# Reading an antibody interface on a Hymenobacter protein

The target is a tetratricopeptide repeat protein from Hymenobacter, possibly just one domain of it.

Target sequence: MPEPMSRAEHLQWAKDRALAYVDAGDLASAGASFLSDLSKHPAIKPGTVHLLYALEALSGGLNTPDKVRAFINGTN

The binder is an antibody Fv, with heavy (HC) and light (LC) chains each numbered sequentially.

Starting design: VH: EVQLQQSGAEIVRSGASVKLSCAASGFTSTHAYMHWVKQRPEQGLEWIGWINLGKGNTAYAPKFQGKATMTADTSSNTAYLQLSRLTSEDTAVYFCNGLVIDLEEDYLNYWGQGTTLTVSS VL: DVLMTQTPLSLPVSLGDQASISCRSSQSLELFPGINFLEWYLQKPGQSPKLLIYKASNRESGVPDRFSGSGSGTDFTLKISRVEAEDLGVYYCFQGLLLPSTFGGGTKLEIK

Predicted structure:
Amino acid sequence: MPEPMSRAEHLQWAKDRALAYVDAGDLASAGASFLSDLSKHPAIKPGTVHLLYALEALSGGLNTPDKVRAFINGTN
Amino acid sequence: EVQLQQSGAEIVRSGASVKLSCAASGFTSTHAYMHWVKQRPEQGLEWIGWINLGKGNTAYAPKFQGKATMTADTSSNTAYLQLSRLTSEDTAVYFCNGLVIDLEEDYLNYWGQGTTLTVSS
Amino acid sequence: DVLMTQTPLSLPVSLGDQASISCRSSQSLELFPGINFLEWYLQKPGQSPKLLIYKASNRESGVPDRFSGSGSGTDFTLKISRVEAEDLGVYYCFQGLLLPSTFGGGTKLEIK
């Protein structure tokens, strides 16, 4: 079996997939892809970022492609 | 080291407006929020709102809708709180509180020193 | 709005006593399974508030281990196992992720 991705590799993979949805104009799929992919690595715990996504959606923080990119790229 | 430096004390006439500032230094995160908190003399803490420093979106407590306007300048990493139509009820200490969140579930939480606003009649 | 009710409002203690402060929220703060988004702050006279506990039970860096937080859902407790003079001041609970964010009314810890 190949070695599992490192945390950093997995995070970048999740970002790249989500950003492809943003580039295609599908902001809802970008968010769903990102949050789902983040929860698939044992070094990344579900938690505050998932709740921040909801908070940002309610406050207009995810209503343009640039804002969604900023959320995705700013997650570390 | 992260520091939040707030602007100096203000004495302002009733009916006027004031703009308070909170300059952040040493921040390196992209999920960064600036909360504003009011404390009247001898009273508790009241949350005014937060602003996302990178994106500029905001949330306000209902009591402060129309009273407070929060903005941020990303180039100087400075948040601003503007208070309008000042009355004696606005006399208070105003704190900025920076919150930085990442996937490690560690909170980075920083407070400015507070700015005293006195509204004179 | 989420109401945050602290009890007691004033807590007189002797140095070395255990102190216990309660915070009740009007809505659950368990916003993600097993994770409660409740913070505790201490404000000493003339100072800015200082974070003690985040996510109900996690001590902030530099906070002495005599401080502990517990609880879930709507009921939370801050305990100080052995009160020292530097612990005096007003304690606030706070929730920051439900809009609007809200503070509790405060509990003044003071010497008898």

The site centers on a target helix spanning Thr48 to Ser59, with its flanking loops, Arg7, Leu11 and the C-terminal tail. All structures and binding effects here are predicted by computation, not measured. Binder residues carry HC or LC; unlabelled residues are the target's.

## Both chains along the central helix

Problem: What is the expected affinity change for the variant combining LC Leu31 to Gly, LC Ile35 to Phe and LC Phe37 to Leu?

Solution: None to speak of, so the starting design stays. CDR-L1 gives up Leu51 packing at LC positions 31 and 37, while LC Phe35 reaches Gly47 and Thr48, perhaps compensating.

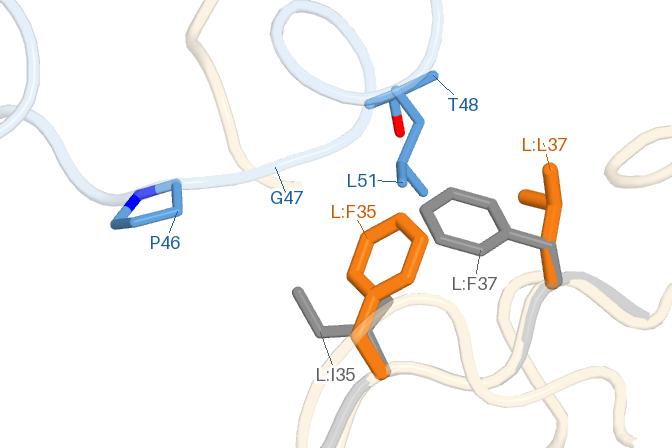
LC Ile35 to Phe and LC Phe37 to Leu near Gly47, Thr48 and Leu51, with old side chains gray, new ones orange and target residues blue. Only one of the repeated predictions is pictured each time, with dashes for its possible hydrogen bonds; the text goes by what most predictions agree on, which may be fewer bonds.

Problem: Do HC Tyr33 to Gly and HC Leu103 to Phe together disrupt association with the target?

Solution: Yes, the model has association disrupted, and the pair is dropped. Glycine in CDR-H1 forfeits the tyrosine's Leu52 packing and Glu56 hydrogen bond. In CDR-H3, HC Leu103 nestles among Leu11, Leu38, Ile44 and Val49, whereas phenylalanine meets only Arg7 and Asn76 in a shifted pose. Either mutation could be responsible.

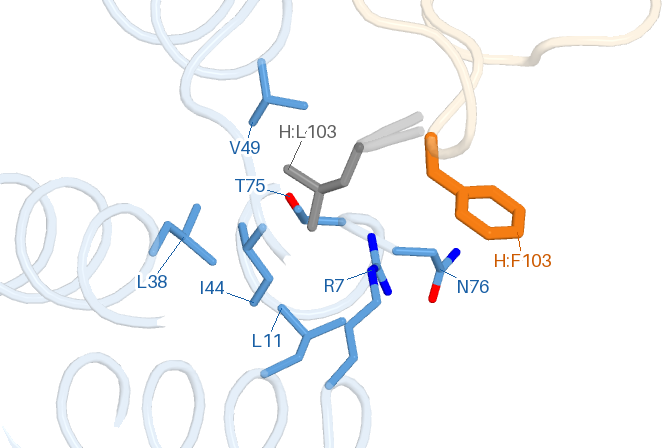
HC Leu103 to Phe, with Arg7, Leu11, Ile44, Val49 and Asn76.

Problem: Do HC Tyr107 to Asn and LC Ile35 to Thr reduce predicted affinity?

Solution: Yes, predicted affinity decreases, and neither is kept. HC position 107 only grazes Thr48 either way, and LC position 35 has no lasting contact. LC Leu31 loses Leu51, but the mutated residues' own contacts do not explain the result.

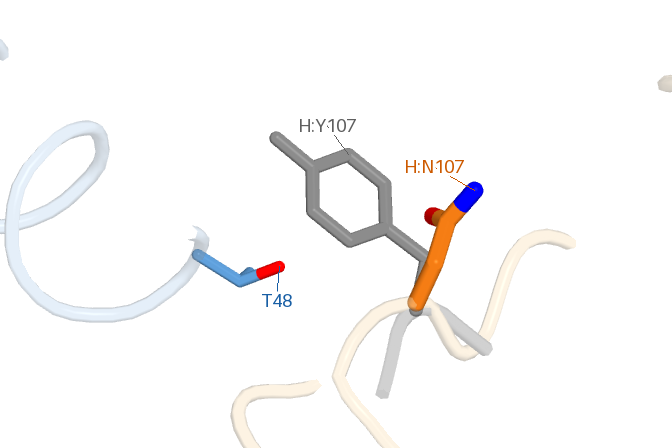
HC Tyr107 to Asn beside Thr48, with the old binder laid onto the new pose.

Problem: How would HC Asn57 to Tyr change engagement with the target?

Solution: Modelled engagement is about the same, so asparagine stays. This CDR-H2 residue trades hydrogen bonds to Glu56 and Ser59 for ring packing on Ser59 and Gly61, and the pose shifts. Those bonds appear replaceable.

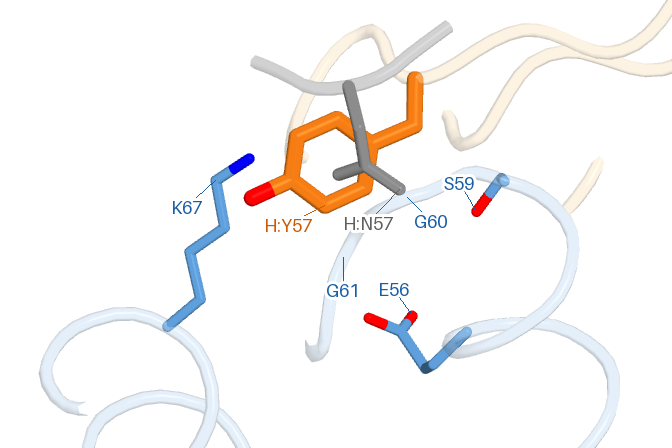
HC Asn57 to Tyr near Glu56, Ser59 and Gly61.

Problem: Is the LC Phe32 to Tyr variant expected to bind less well than the best design so far?

Solution: No, better binding is predicted, and the mutation is kept. Phenylalanine rests on Gly47 alone, while tyrosine also reaches Ser39, Pro46 and His50. A hydroxyl-tipped ring may suit this partly polar patch.

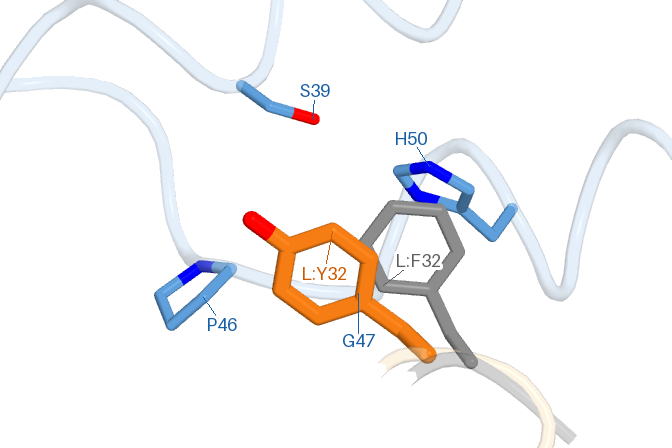
LC Phe32 to Tyr with Ser39, Pro46, Gly47 and His50, the old binder laid onto the new pose.

## CDR-H3 and CDR-L1 around Thr48

Problem: Is the interaction likely to be reinforced by HC Ile101 to Leu?

Solution: Yes, reinforcement is predicted, and this becomes the best design so far. Isoleucine lies against Leu52; leucine adds Val49. Branching farther from the backbone probably fits this hydrophobic helix face better.

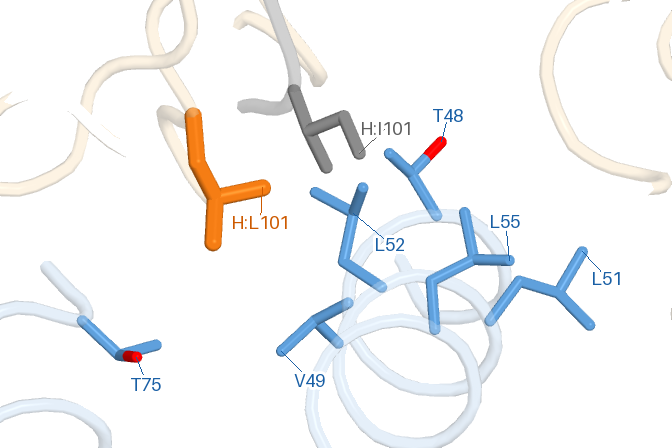
HC Ile101 to Leu near Thr48, Val49 and Leu52.

Problem: What affinity change is expected for HC Tyr107 to Arg?

Solution: Hardly any, and the variant is set aside. Arginine settles against Thr48, which tyrosine only brushes, but the added contact brings no evident benefit.

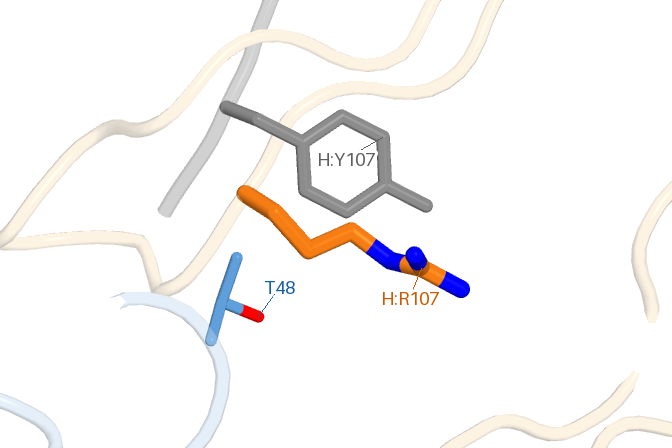
HC Tyr107 to Arg beside Thr48.

Problem: Do HC Asp102 to Leu and HC Asp106 to Lys disrupt association?

Solution: Yes, severe disruption is predicted, so both aspartates stay. HC position 102 hardly meets the target in either form, while HC Lys106 loses the aspartate's hydrogen bond to Thr48. Replacing two negative charges with one positive may also be unfavorable near Lys45, though the mutations' effects cannot be separated.

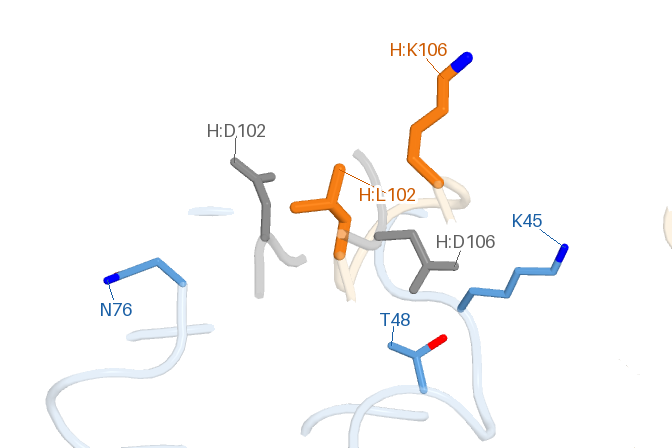
HC Asp106 to Lys and HC Asp102 to Leu, with Lys45, Thr48 and Asn76.

Problem: Does LC Phe37 to Ser reduce computed affinity?

Solution: Yes, computed affinity falls, and phenylalanine stays. Its ring covers Gly47, Thr48 and Leu51, whereas small, polar serine holds no contact. The earlier leucine also lost contact, but there LC Phe35 may have covered for it.

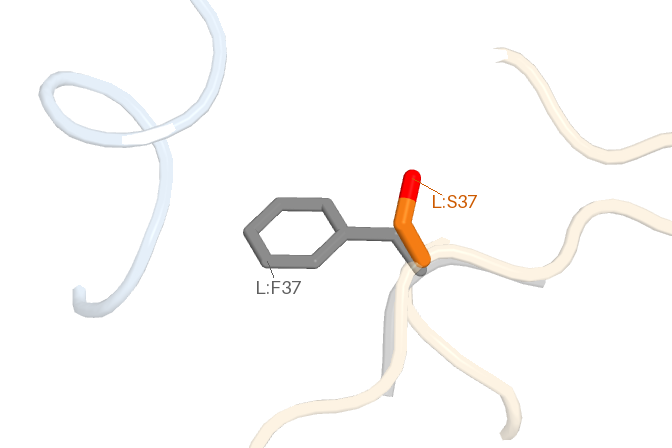
LC Phe37 to Ser, the old binder laid onto the new pose, with no target residue close enough to draw.

Problem: How would HC Asp106 to Val change engagement?

Solution: It weakens modelled engagement and is discarded. Valine's side chain cannot hydrogen-bond to Thr48 and finds no substitute contact. Alongside the lysine variant, this suggests that the aspartate's polar link matters.

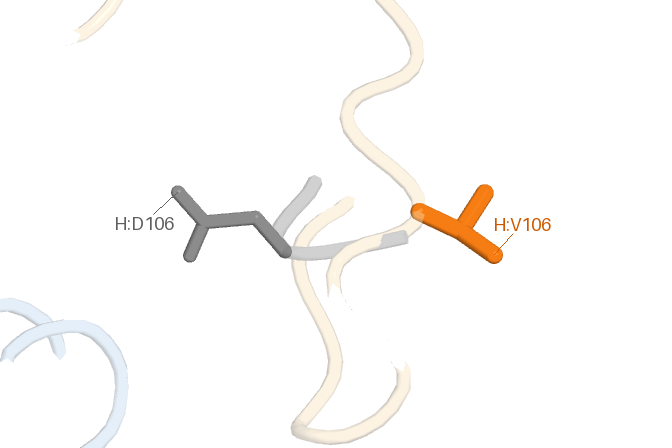
HC Asp106 to Val, the old binder laid onto the new pose, with no target residue within drawing range.

## The heavy-chain rim

Problem: Is weaker binding predicted for HC Thr30 to Ser, HC Lys55 to Ser and HC Glu105 to Leu together?

Solution: No, stronger binding is predicted, and all three carry forward. HC Ser55 surrenders the lysine's Glu56 salt bridge and contacts with Gly61 and Lys67. HC position 30 still skims Gly74, now also Asn76, and HC position 105 stays clear of the target. These contacts do not explain the gain, but the salt bridge seems dispensable.

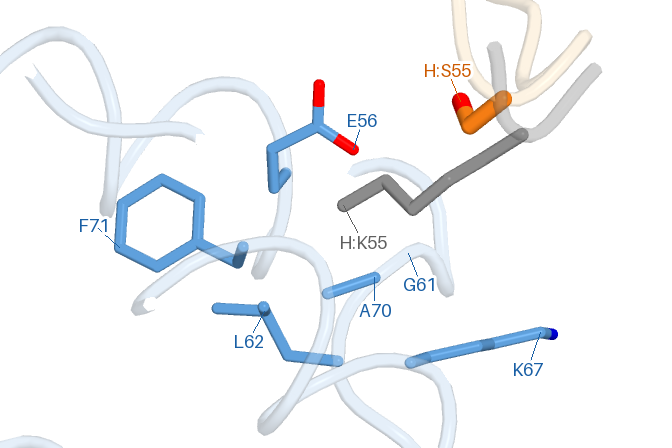
HC Lys55 to Ser near Glu56, Gly61 and Lys67.

Problem: Are HC Thr58 to Lys and HC Tyr107 to Arg likely to reinforce the interaction?

Solution: Yes, the prediction is a reinforced interaction, and both join the best design so far. HC position 58 only brushes Ser59 either way. HC Arg107 again packs on Thr48, while HC Leu99 gains Leu52. Arginine alone made little difference earlier, so the lysine, the pairing or the changed background may account for the gain.

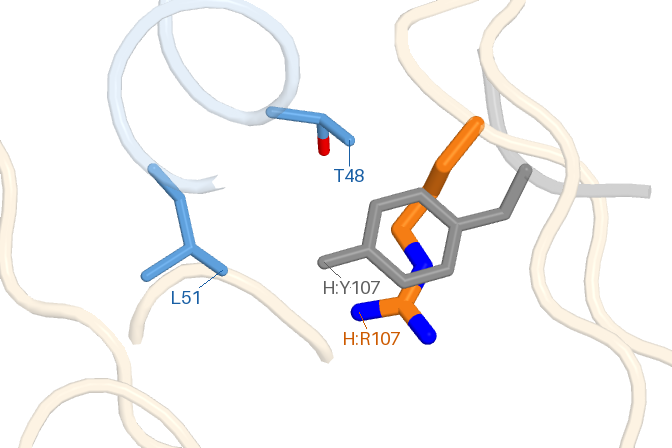
HC Tyr107 to Arg, with Thr48 and Leu51.

## The helix face and C-terminal tail

Problem: What is the expected affinity change for HC Leu99 to Glu with LC Tyr32 to Phe?

Solution: A large decrease is expected, and both are rejected. Glutamate loses the leucine's packing on Leu52 and brings a charge toward a hydrophobic surface, which is plausibly costly. LC Phe32 retains His50 but undoes an earlier favorable mutation, so both may contribute.

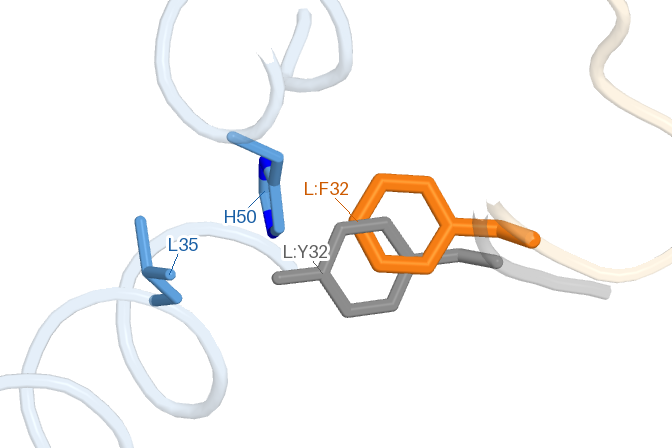
LC Tyr32 to Phe near Leu35 and His50.

Problem: Does HC Ser30 to Lys disrupt association?

Solution: Yes, modelled association suffers greatly, and serine stays. Serine now hydrogen-bonds to the backbone of Asn76, whereas lysine merely leans on Gly74. A short hydroxyl side chain seems to suit the tail better than a long, charged one.

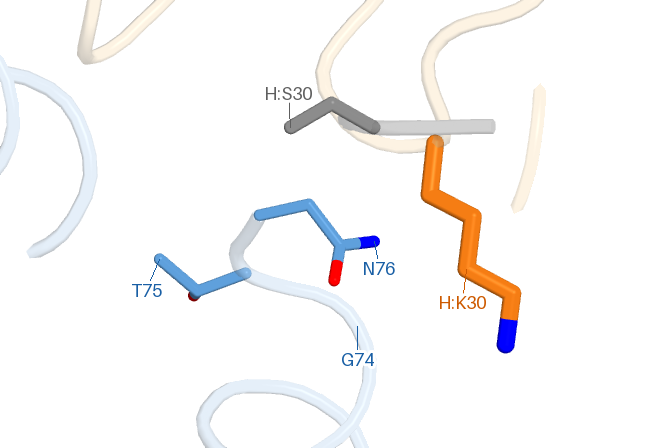
HC Ser30 to Lys beside Gly74, Thr75 and Asn76.

Problem: Do HC Leu101 to Tyr and HC Leu105 to Asn reduce predicted affinity?

Solution: Yes, predicted affinity drops sharply, and both leucines stay. HC Tyr101 keeps Thr48 and Leu52 but loses Val49, and HC Asn105 loses a glancing touch on Lys45. HC Asp106 also loses its hold on the Thr48 backbone. The bulky ring may displace the loop, though neither mutation is tested alone.

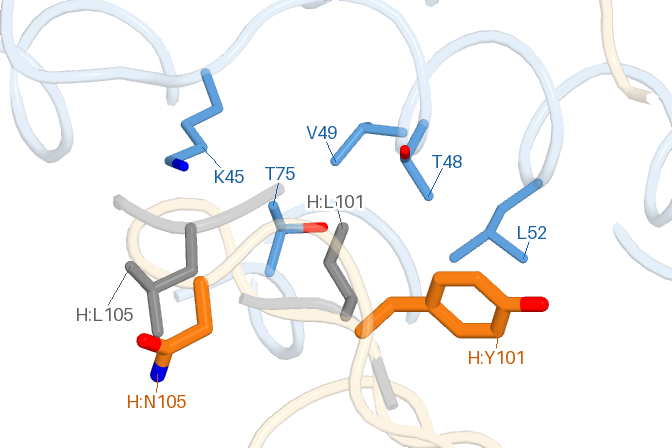
HC Leu101 to Tyr and HC Leu105 to Asn, with Lys45, Thr48, Val49 and Leu52.

Problem: How would HC Leu103 to Phe, by itself, change engagement?

Solution: It greatly weakens computed engagement and is not kept. The ring preserves the backbone hydrogen bond with Lys45 and adds Thr48 and Leu52, but loses Leu11, while HC His31 lets go of Phe71 and Gly74. The pocket appears shaped for leucine, so extra bulk need not help.

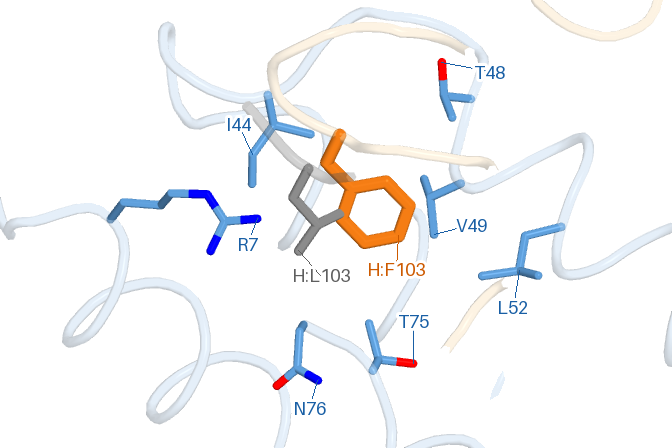
HC Leu103 to Phe among Ile44, Thr48, Val49, Leu52 and Asn76.

## CDR-H2 facing Glu56

Problem: Is the HC Asn57 to Glu variant expected to bind less well than the best design so far?

Solution: Yes, much weaker binding is predicted, and asparagine stays. It hydrogen-bonds to Glu56, but the variant's pose is too uncertain to assign contacts. Since neutral tyrosine was tolerated earlier, repulsion from Glu56 is a likelier cause than the missing bond alone.

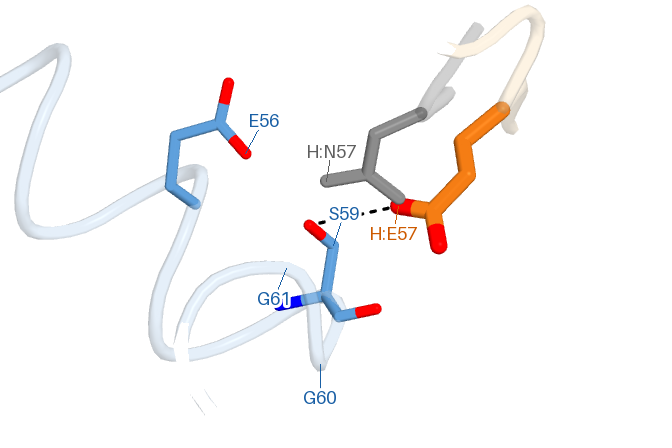
HC Asn57 to Glu near Glu56, Ser59 and Gly61.

## What the target wants

The best design overall carries LC Tyr32 and HC Ser30, Ser55, Lys58, Leu101, Leu105 and Arg107. Its modelled interface is confident, and its predicted binding is far better than the starting design's.

Final design: VH: EVQLQQSGAEIVRSGASVKLSCAASGFTSSHAYMHWVKQRPEQGLEWIGWINLGSGNKAYAPKFQGKATMTADTSSNTAYLQLSRLTSEDTAVYFCNGLVLDLELDRLNYWGQGTTLTVSS VL: DVLMTQTPLSLPVSLGDQASISCRSSQSLELYPGINFLEWYLQKPGQSPKLLIYKASNRESGVPDRFSGSGSGTDFTLKISRVEAEDLGVYYCFQGLLLPSTFGGGTKLEIK

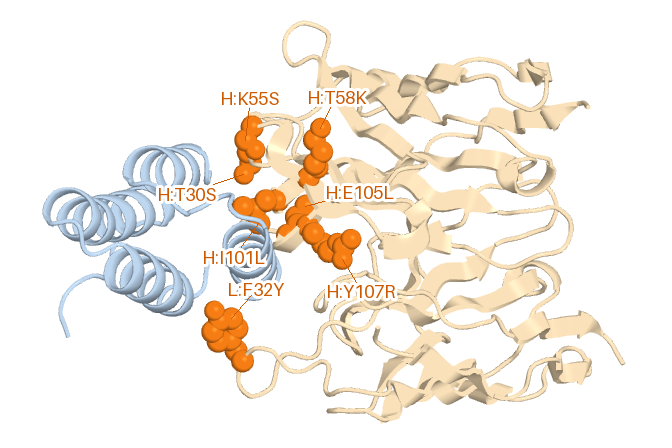
The final complex, with the target pale blue, the binder pale orange and side chains differing from the start as orange spheres.

The predictions favor leucines at HC positions 99, 101 and 103, covering Leu52, Val49 and the pocket by Leu11 and Ile44. They favor aromatic rings in CDR-L1, with LC Tyr32 on His50 and LC Phe37 on Gly47 and Leu51.

Polar partners surround this core: HC Asp106 for Thr48, HC Ser30 and HC His31 for the tail, HC Tyr33, Asn52 and Asn57 for Glu56, and HC Glu104 for Arg7. Of these, only HC positions 30, 57 and 106 are tested singly.

The predictions disfavor a ring at HC position 103, an acid facing Glu56, lysine at HC position 30, and removing HC Asp106 or LC Phe37 without compensation. More tentatively, they argue against charge at HC position 99 and bulk at HC position 101.